# Nanobody design review: DUF4926 domain-containing protein from Massilia sp. CF038

Target sequence: MVDPKIKLYDAVRIKGLSQPHVFESDCFNMRQPRVGDVAYVIEIYEGPPGYELECSGENGITEWLLAFSPEEVELEKVAGSANG

Starting nanobody, numbered sequentially along the chain: QVQLVESGGGLVQAGGSLRLSCVVSGSISGGYIVGWYRQAPGKQRELVAAISSRGLIRYVDSVKGRFTISKDNAKKTVYLQMNSLKPEDTADYFCNLTGLMDPDLDVWGQGTQVTVSS

Co-folded model of the target and the binder:
């Protein structure tokens, strides 16, 4: 199940990846996600549950846009990502 | 079953405009990306522009400022507006749809030919 504390447009840090995400260079994916990446929550899915995350690099250029099941990824909400 | 049908190709003079359509039939669960690709004779298929279901957009440099990708969710259609066309834009244009949550969702259309005469 998705973490109810994580909301749309939160910034989150990848703390763990349970399986390597298979990299295939495509429209938005310039590289694989890595532990330590900070990404934004673009969508939260319920059927099946999942997170759509977008990681941008310098100048806002998307480095990857991927969906993860809750089992594939451990996320930490970045401090100060949501307005208080 | 998800299917894609392209249309809107044709013969146009340099400097002219065309709008390509990619009509999506079927139901899609979760997020997706639609990309317009093109392939000229003797060349590899290359990305032109892409749009995600949430509205993120990417263009390759050679078409920036001339081409616009957009979508109409009610019509389940993705458009590629091509302005200021050049002879080097001549190619067979394909749309592709890939699922973000469904790894088996990867569908191509049949293609639509664009020919730009000088």
């Amino acid at each position: 199940m998705v973490d109810p504390k994580i909301k749309l447009y939160d910034a989150v840090r990848i703390k763990g990846l349970s399986q390597p995400h298979v990299f295939e260079s495509d429209c938005f994916n310039m590289r694989q996600p890595r532990v330590g990446d900070v990404a934004y929550v673009i969508e939260i899915y319920e059927g099946p549950p999942g997170y759509e995350l977008e990681c941008s690099g310098e100048n806002g250029i998307t480095e990857w846009l991927l969906a993860f099941s809750p089992e594939e990824v451990e996320l930490e909400k970045v401090a100060g990502s949501a307005n208080g | 079953q998800v299917q894609l049908v392209e249309s809107g190709g044709g013969l146009v003079q340099a400097g002219g405009s065309l709008r390509l359509s990619c009509v999506v039939s079927g139901s899609i669960s979760g997020g997706y990306i639609v990309g317009w690709y093109r392939q000229a004779p003797g060349k590899q298929r290359e990305l032109v522009a892409a749009i995600s279901s949430r509205g993120l957009i990417r263009y390759v440099d050679s078409v920036k400022g001339r081409f616009t990708i957009s979508k109409d969710n009610a019509k389940k259609t993705v458009y590629l507006q091509m302005n200021s066309l050049k002879p080097e834009d001549t190619a067979d244009y394909f749309c592709n749809l890939t699922g973000l949550m469904d790894p088996d969702l990867d569908v191509w259309g049949q293609g639509t030919q664009v020919t730009v005469s000088s």

All structures and binding effects described here were computed, not measured.

## 1. A50->R

Predicted affinity fell with A50->R in CDR2. Neither the starting nanobody nor this mutant could be placed reliably on the target, so no contacts explained the drop. The starting sequence remained the working design.

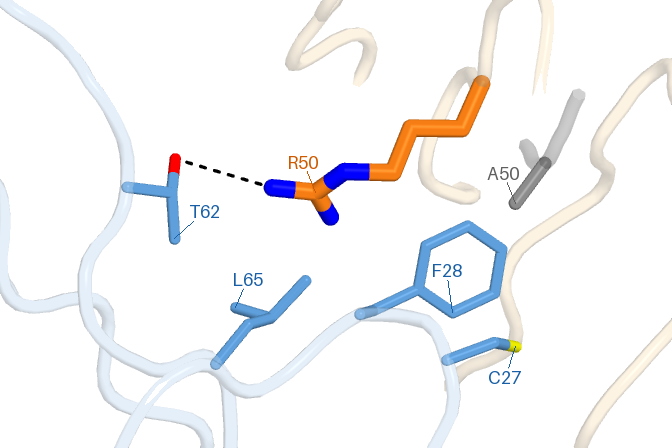
A50->R beside target C27, F28, T62 and L65, with the old side chain in gray, the new one in orange and target residues in blue. Each close-up shows one of several predicted models, with close polar atoms joined by dashes; the text follows the consensus of the predictions, so the two can differ.

## 2. R54->K

The CDR2 mutant R54->K was predicted to bind more tightly and became the working design. A well-defined binding mode emerged, with K54 lying against target I42 and forming a salt bridge to target E43. Lysine plausibly suited this pair, offering an aliphatic stem to one and a positive tip to the other, although arginine can do likewise.

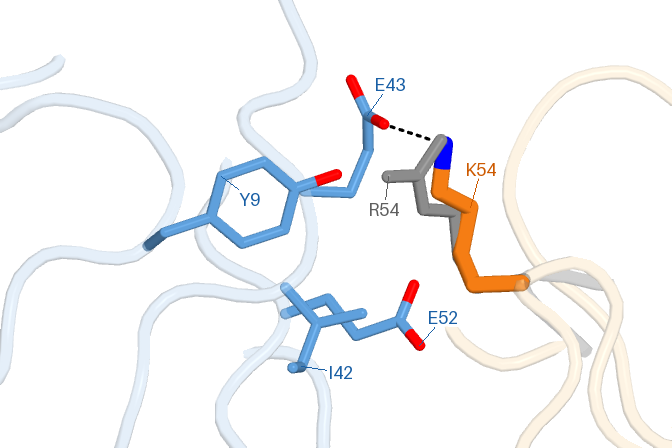
R54->K with target Y9, I42, E43 and E52.

## 3. P103->R

With P103->R in CDR3, predicted affinity rose sharply, and the mutation was kept. Proline had made no lasting contact. Arginine formed a salt bridge with target E72, hydrogen-bonded to the backbone of target A67, and met target H21 through packing and a hydrogen bond. Binder M101 also gained contacts with target P48 and G50, suggesting that replacing the rigid proline helped the loop settle.

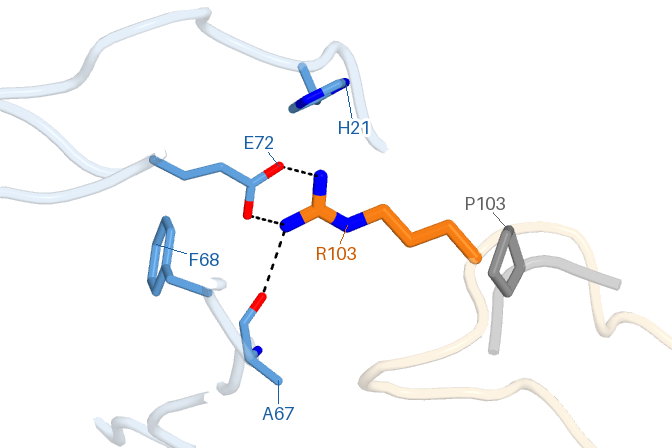
P103->R with target H21, A67, F68 and E72.

## 4. G31->R

G31->R in CDR1 had a strongly negative predicted effect and was discarded. The glycine backbone had hydrogen-bonded to target Y45, whereas the mutant had no dependable binding mode. This close backbone approach may have left no room for a long side chain.

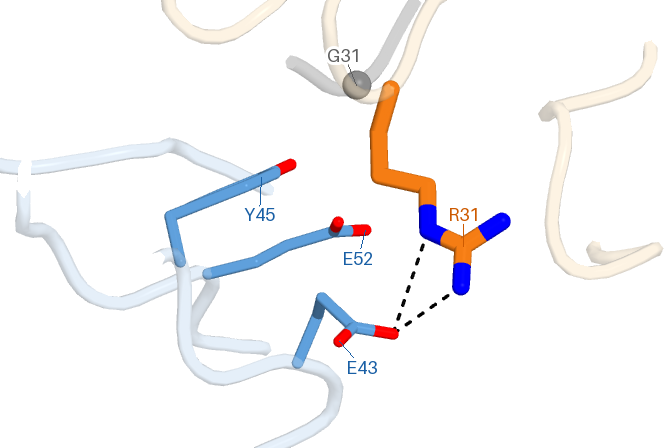
G31->R near target E43, Y45 and E52.

## 5. I33->V/T98->K

The pair I33->V/T98->K was expected to enhance affinity, and both mutations entered the working design. In CDR1, the smaller V33 kept isoleucine's contacts with target C27 and F28 but no longer reached target L65. In CDR3, T98 had lacked a stable partner, while K98 grazed target D26. Either an easier fit or attraction to the aspartate could have accounted for the gain.

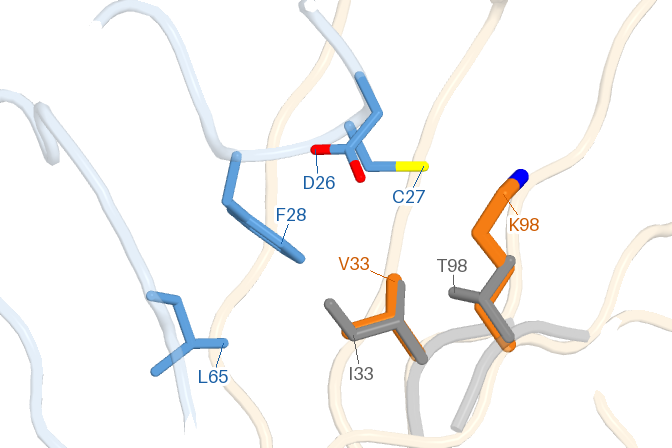
I33->V/T98->K with target D26, C27, F28 and L65.

## 6. S29->G/L100->H

The S29->G/L100->H mutant was predicted to bind far more weakly and was dropped. In CDR1, glycine lost the serine's hydrogen bond to the backbone of target G47. In CDR3, H100 retained leucine's packing against target E52, added a hydrogen bond to it and reached target L65. Binder Y37 gained target C27, but binder L56 and M101 lost target T62 and P48, respectively. A looser CDR1 or the burial of a polar histidine may have outweighed the new contacts.

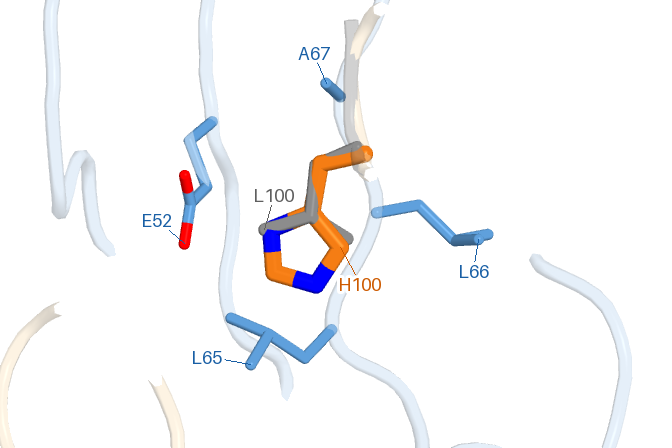
L100->H with target E52, L65, L66 and A67.

## 7. V33->F

V33->F lowered predicted affinity, so valine stayed. The ring touched target D26 as well as valine's partners C27 and F28, and binder L100 picked up target L65 and L66. The extra contacts did not explain the loss, though the bulk may have strained the fit against this target loop.

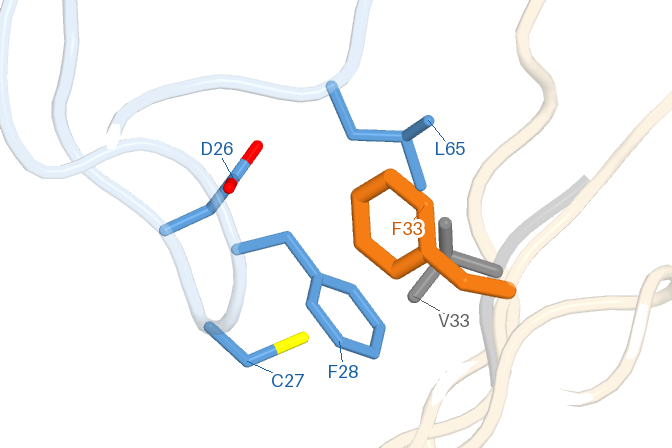
V33->F with target D26, C27, F28 and L65.

## 8. G30->Q/R103->K

G30->Q/R103->K left predicted affinity essentially unchanged and was not adopted. Where G30 in CDR1 had only brushed target Y45, glutamine rested against it and hydrogen-bonded to the target backbone at G47 and P48. K103, however, lost arginine's bonds to target A67 and E72, perhaps for lack of reach. Binder M101 shifted from target P48 and G50 to F68 and S69, and binder L100 gained target L65. A gain in CDR1 may have offset a loss in CDR3.

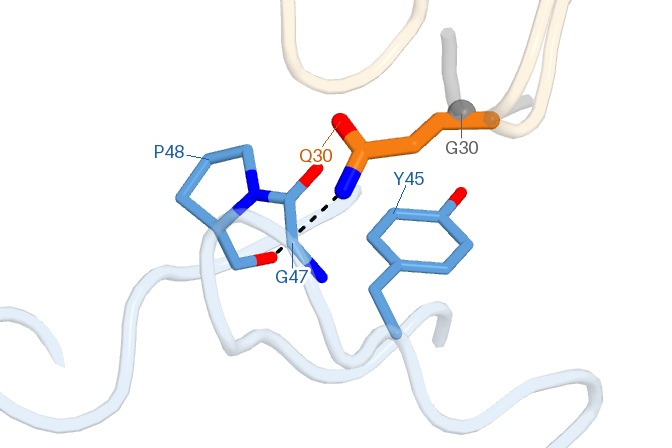
G30->Q with target Y45, G47 and P48.

## 9. G31->Y

After G31->Y, predicted affinity fell steeply, and glycine was retained. As with arginine, a complex that had included a backbone hydrogen bond to target Y45 could no longer be modelled reliably. The same result from two dissimilar large residues suggested a need for glycine's small size or backbone flexibility.

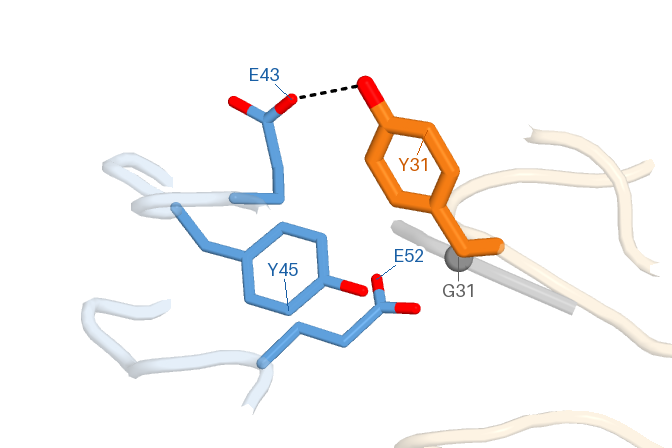
G31->Y near target E43, Y45 and E52.

## 10. V33->L

V33->L was expected to reduce affinity and was set aside. Leucine kept target C27 and F28 and reached L65, as the original isoleucine had. Binder L56 moved from target T62 to E54, while binder R58 gained a hydrogen bond to the T62 backbone. Together with the phenylalanine result, this suggested that the site accommodated a compact side chain best.

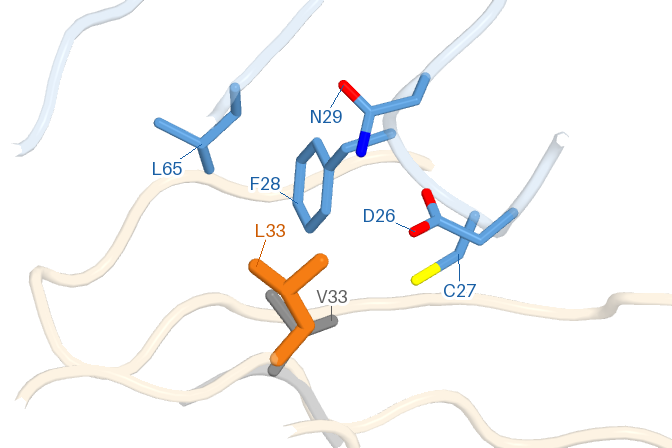
V33->L with target D26, C27, F28, N29 and L65.

## 11. A50->R

Tried again on the current working design, A50->R was predicted to weaken binding greatly and was rejected. Alanine had sat against target C27 and F28, but with arginine the nanobody had no well-defined placement. A long, charged side chain probably could not fit this snug, nonpolar contact.

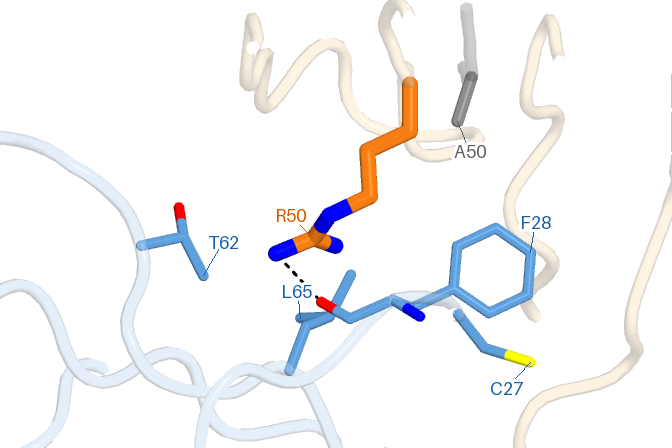
A50->R near target C27, F28, T62 and L65.

## 12. R58->K/L100->V

For R58->K/L100->V, the predicted effect was strongly negative, and neither mutation was kept. In CDR2, K58 preserved arginine's hydrogen bond to the target C27 backbone and its contact with target F28, and added packing against C27. V100 touched target L65, L66 and A67 besides leucine's partner E52. Binder L56 again traded target T62 for E54. These changes did not clearly explain so large a loss or single out either mutation.

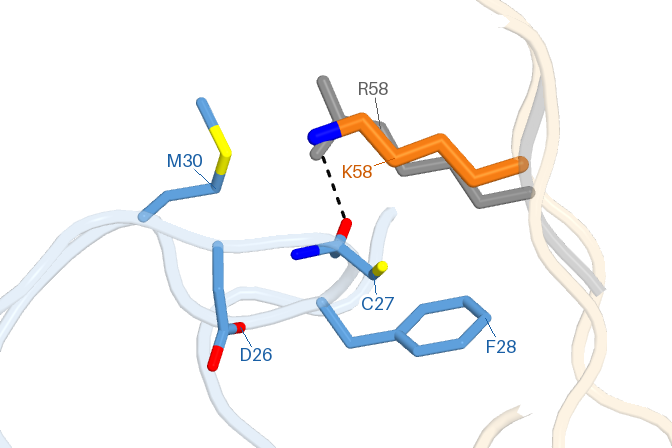
R58->K with target D26, C27, F28 and M30.

## 13. Y32->W/D102->N

Y32->W/D102->N raised predicted affinity, and this mutant became the working design. Neither binder position, 32 in CDR1 or 102 in CDR3, engaged the target consistently before or after, so contacts offered no explanation. Removing a negative charge may have helped against this acidic target, or tryptophan may have supported the loops.

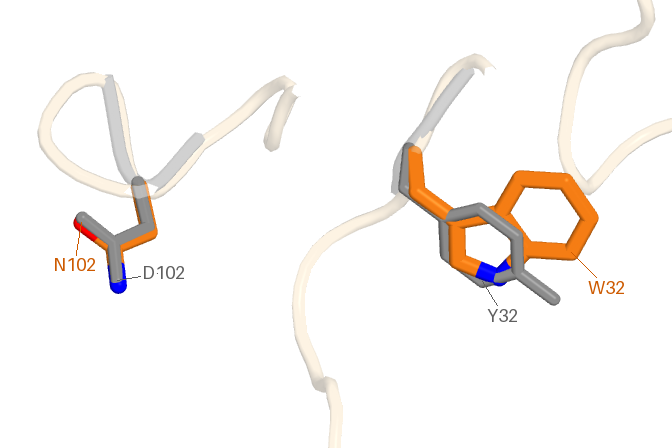
Y32->W/D102->N, with no target residue close enough to be drawn.

## 14. N102->D/R103->P

The double reversion N102->D/R103->P was predicted to bind more weakly, leaving the working design unchanged. Binder position 102 still had no stable partner, while proline gave up the salt bridge to target E72 and the hydrogen bond to the target A67 backbone. Given mutant 3, losing arginine was the likelier cause, though the restored aspartate may have contributed.

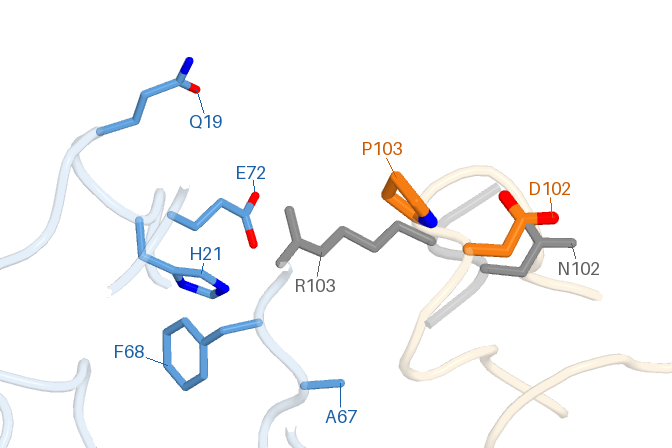
N102->D/R103->P with target Q19, H21, A67, F68 and E72.

## 15. G35->L

G35->L, at the end of CDR1, reduced predicted affinity and was not carried forward. Like glycine, leucine only skimmed target C27. Binder V33 lost its packing against that cysteine while binder R58 gained some, suggesting that the added bulk disturbed its neighbours without providing a useful contact itself.

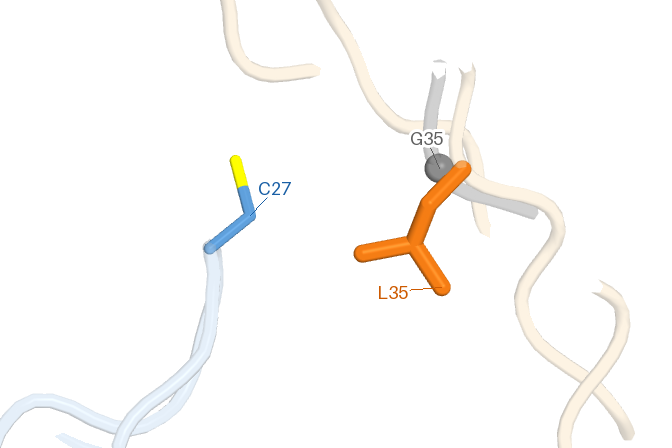
G35->L beside target C27.

## 16. A50->E/K54->R

A50->E/K54->R was expected to reduce affinity substantially and was discarded. E50 kept alanine's contacts with target C27 and F28 and hydrogen-bonded to the F28 backbone. R54 kept lysine's interactions with target I42 and E43 and added a hydrogen bond to target Y9. Binder V33 and M101, however, lost target C27 and P48, respectively. Burying a charge at position 50 was a plausible cost, but mutant 2 had also favored lysine at 54, so both mutations may have mattered.

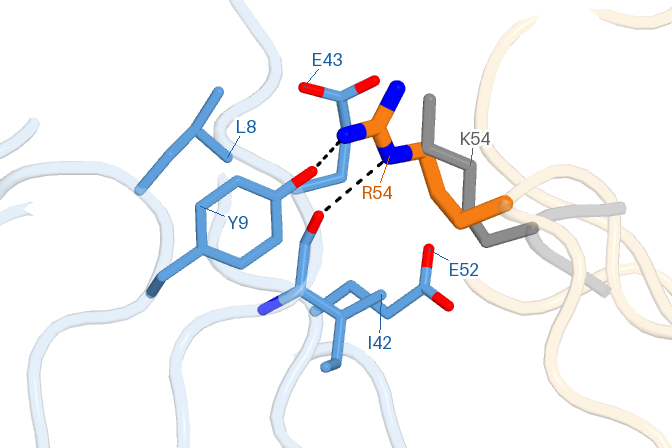
K54->R with target L8, Y9, I42, E43 and E52.

## 17. K98->D/M101->L

With K98->D/M101->L in CDR3, predicted affinity fell, and the working design stood. D98 put a negative charge near target D26, where lysine had offered a positive one. L101 kept methionine's contacts with target Y45, P48, G50 and A67 and added F68. Charge repulsion was the simpler reading, although neither mutation was tested alone.

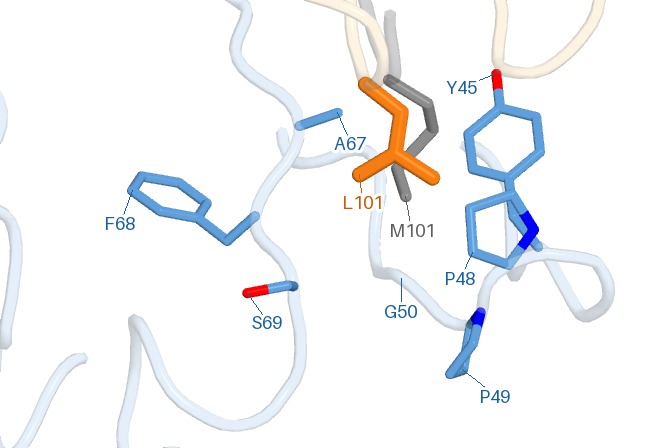
M101->L with target Y45, P48, P49, G50, A67, F68 and S69.

## Final design and target preferences

The best design was mutant 13, which carried Y32->W/I33->V/R54->K/T98->K/D102->N/P103->R. It had a confidently modelled interface and was predicted to bind far more tightly than the starting nanobody.

Final sequence: QVQLVESGGGLVQAGGSLRLSCVVSGSISGGWVVGWYRQAPGKQRELVAAISSKGLIRYVDSVKGRFTISKDNAKKTVYLQMNSLKPEDTADYFCNLKGLMNRDLDVWGQGTQVTVSS

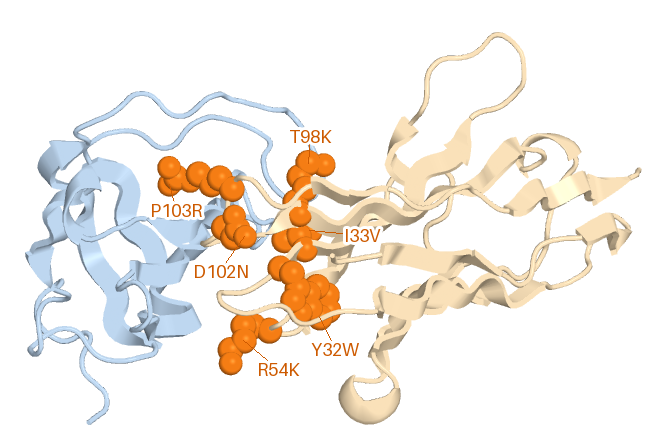
The final complex, with the target in pale blue, the binder in pale orange and side chains that differ from the start as orange spheres.

The predictions favored a close, largely nonpolar fit around target C27 and F28, built from binder V33, A50 and L56 and framework Y37 and L47, with binder R58 hydrogen-bonding to the target backbone. Hydrophobic L100 and M101 in CDR3 covered target E52 and the Y45, P48, G50 and A67 patch, respectively. Positive binder side chains were favored opposite the target's acids: lysine at 54 for E43, arginine at 103 for E72 and the A67 backbone, and, less certainly, lysine at 98 near D26. Binder W32 and N102 were favored as a pair, without lasting target contacts.

The predictions argued against large residues at binder G31 and G35, anything bulkier than valine at 33, long or charged residues at 50, and proline at 103. Histidine or valine at 100 and aspartate at 98 also looked unfavorable, though only in double mutants. Added contacts often came with weaker predicted binding, especially around target C27 and F28, where small residues at binder positions 33, 35 and 50 fared best.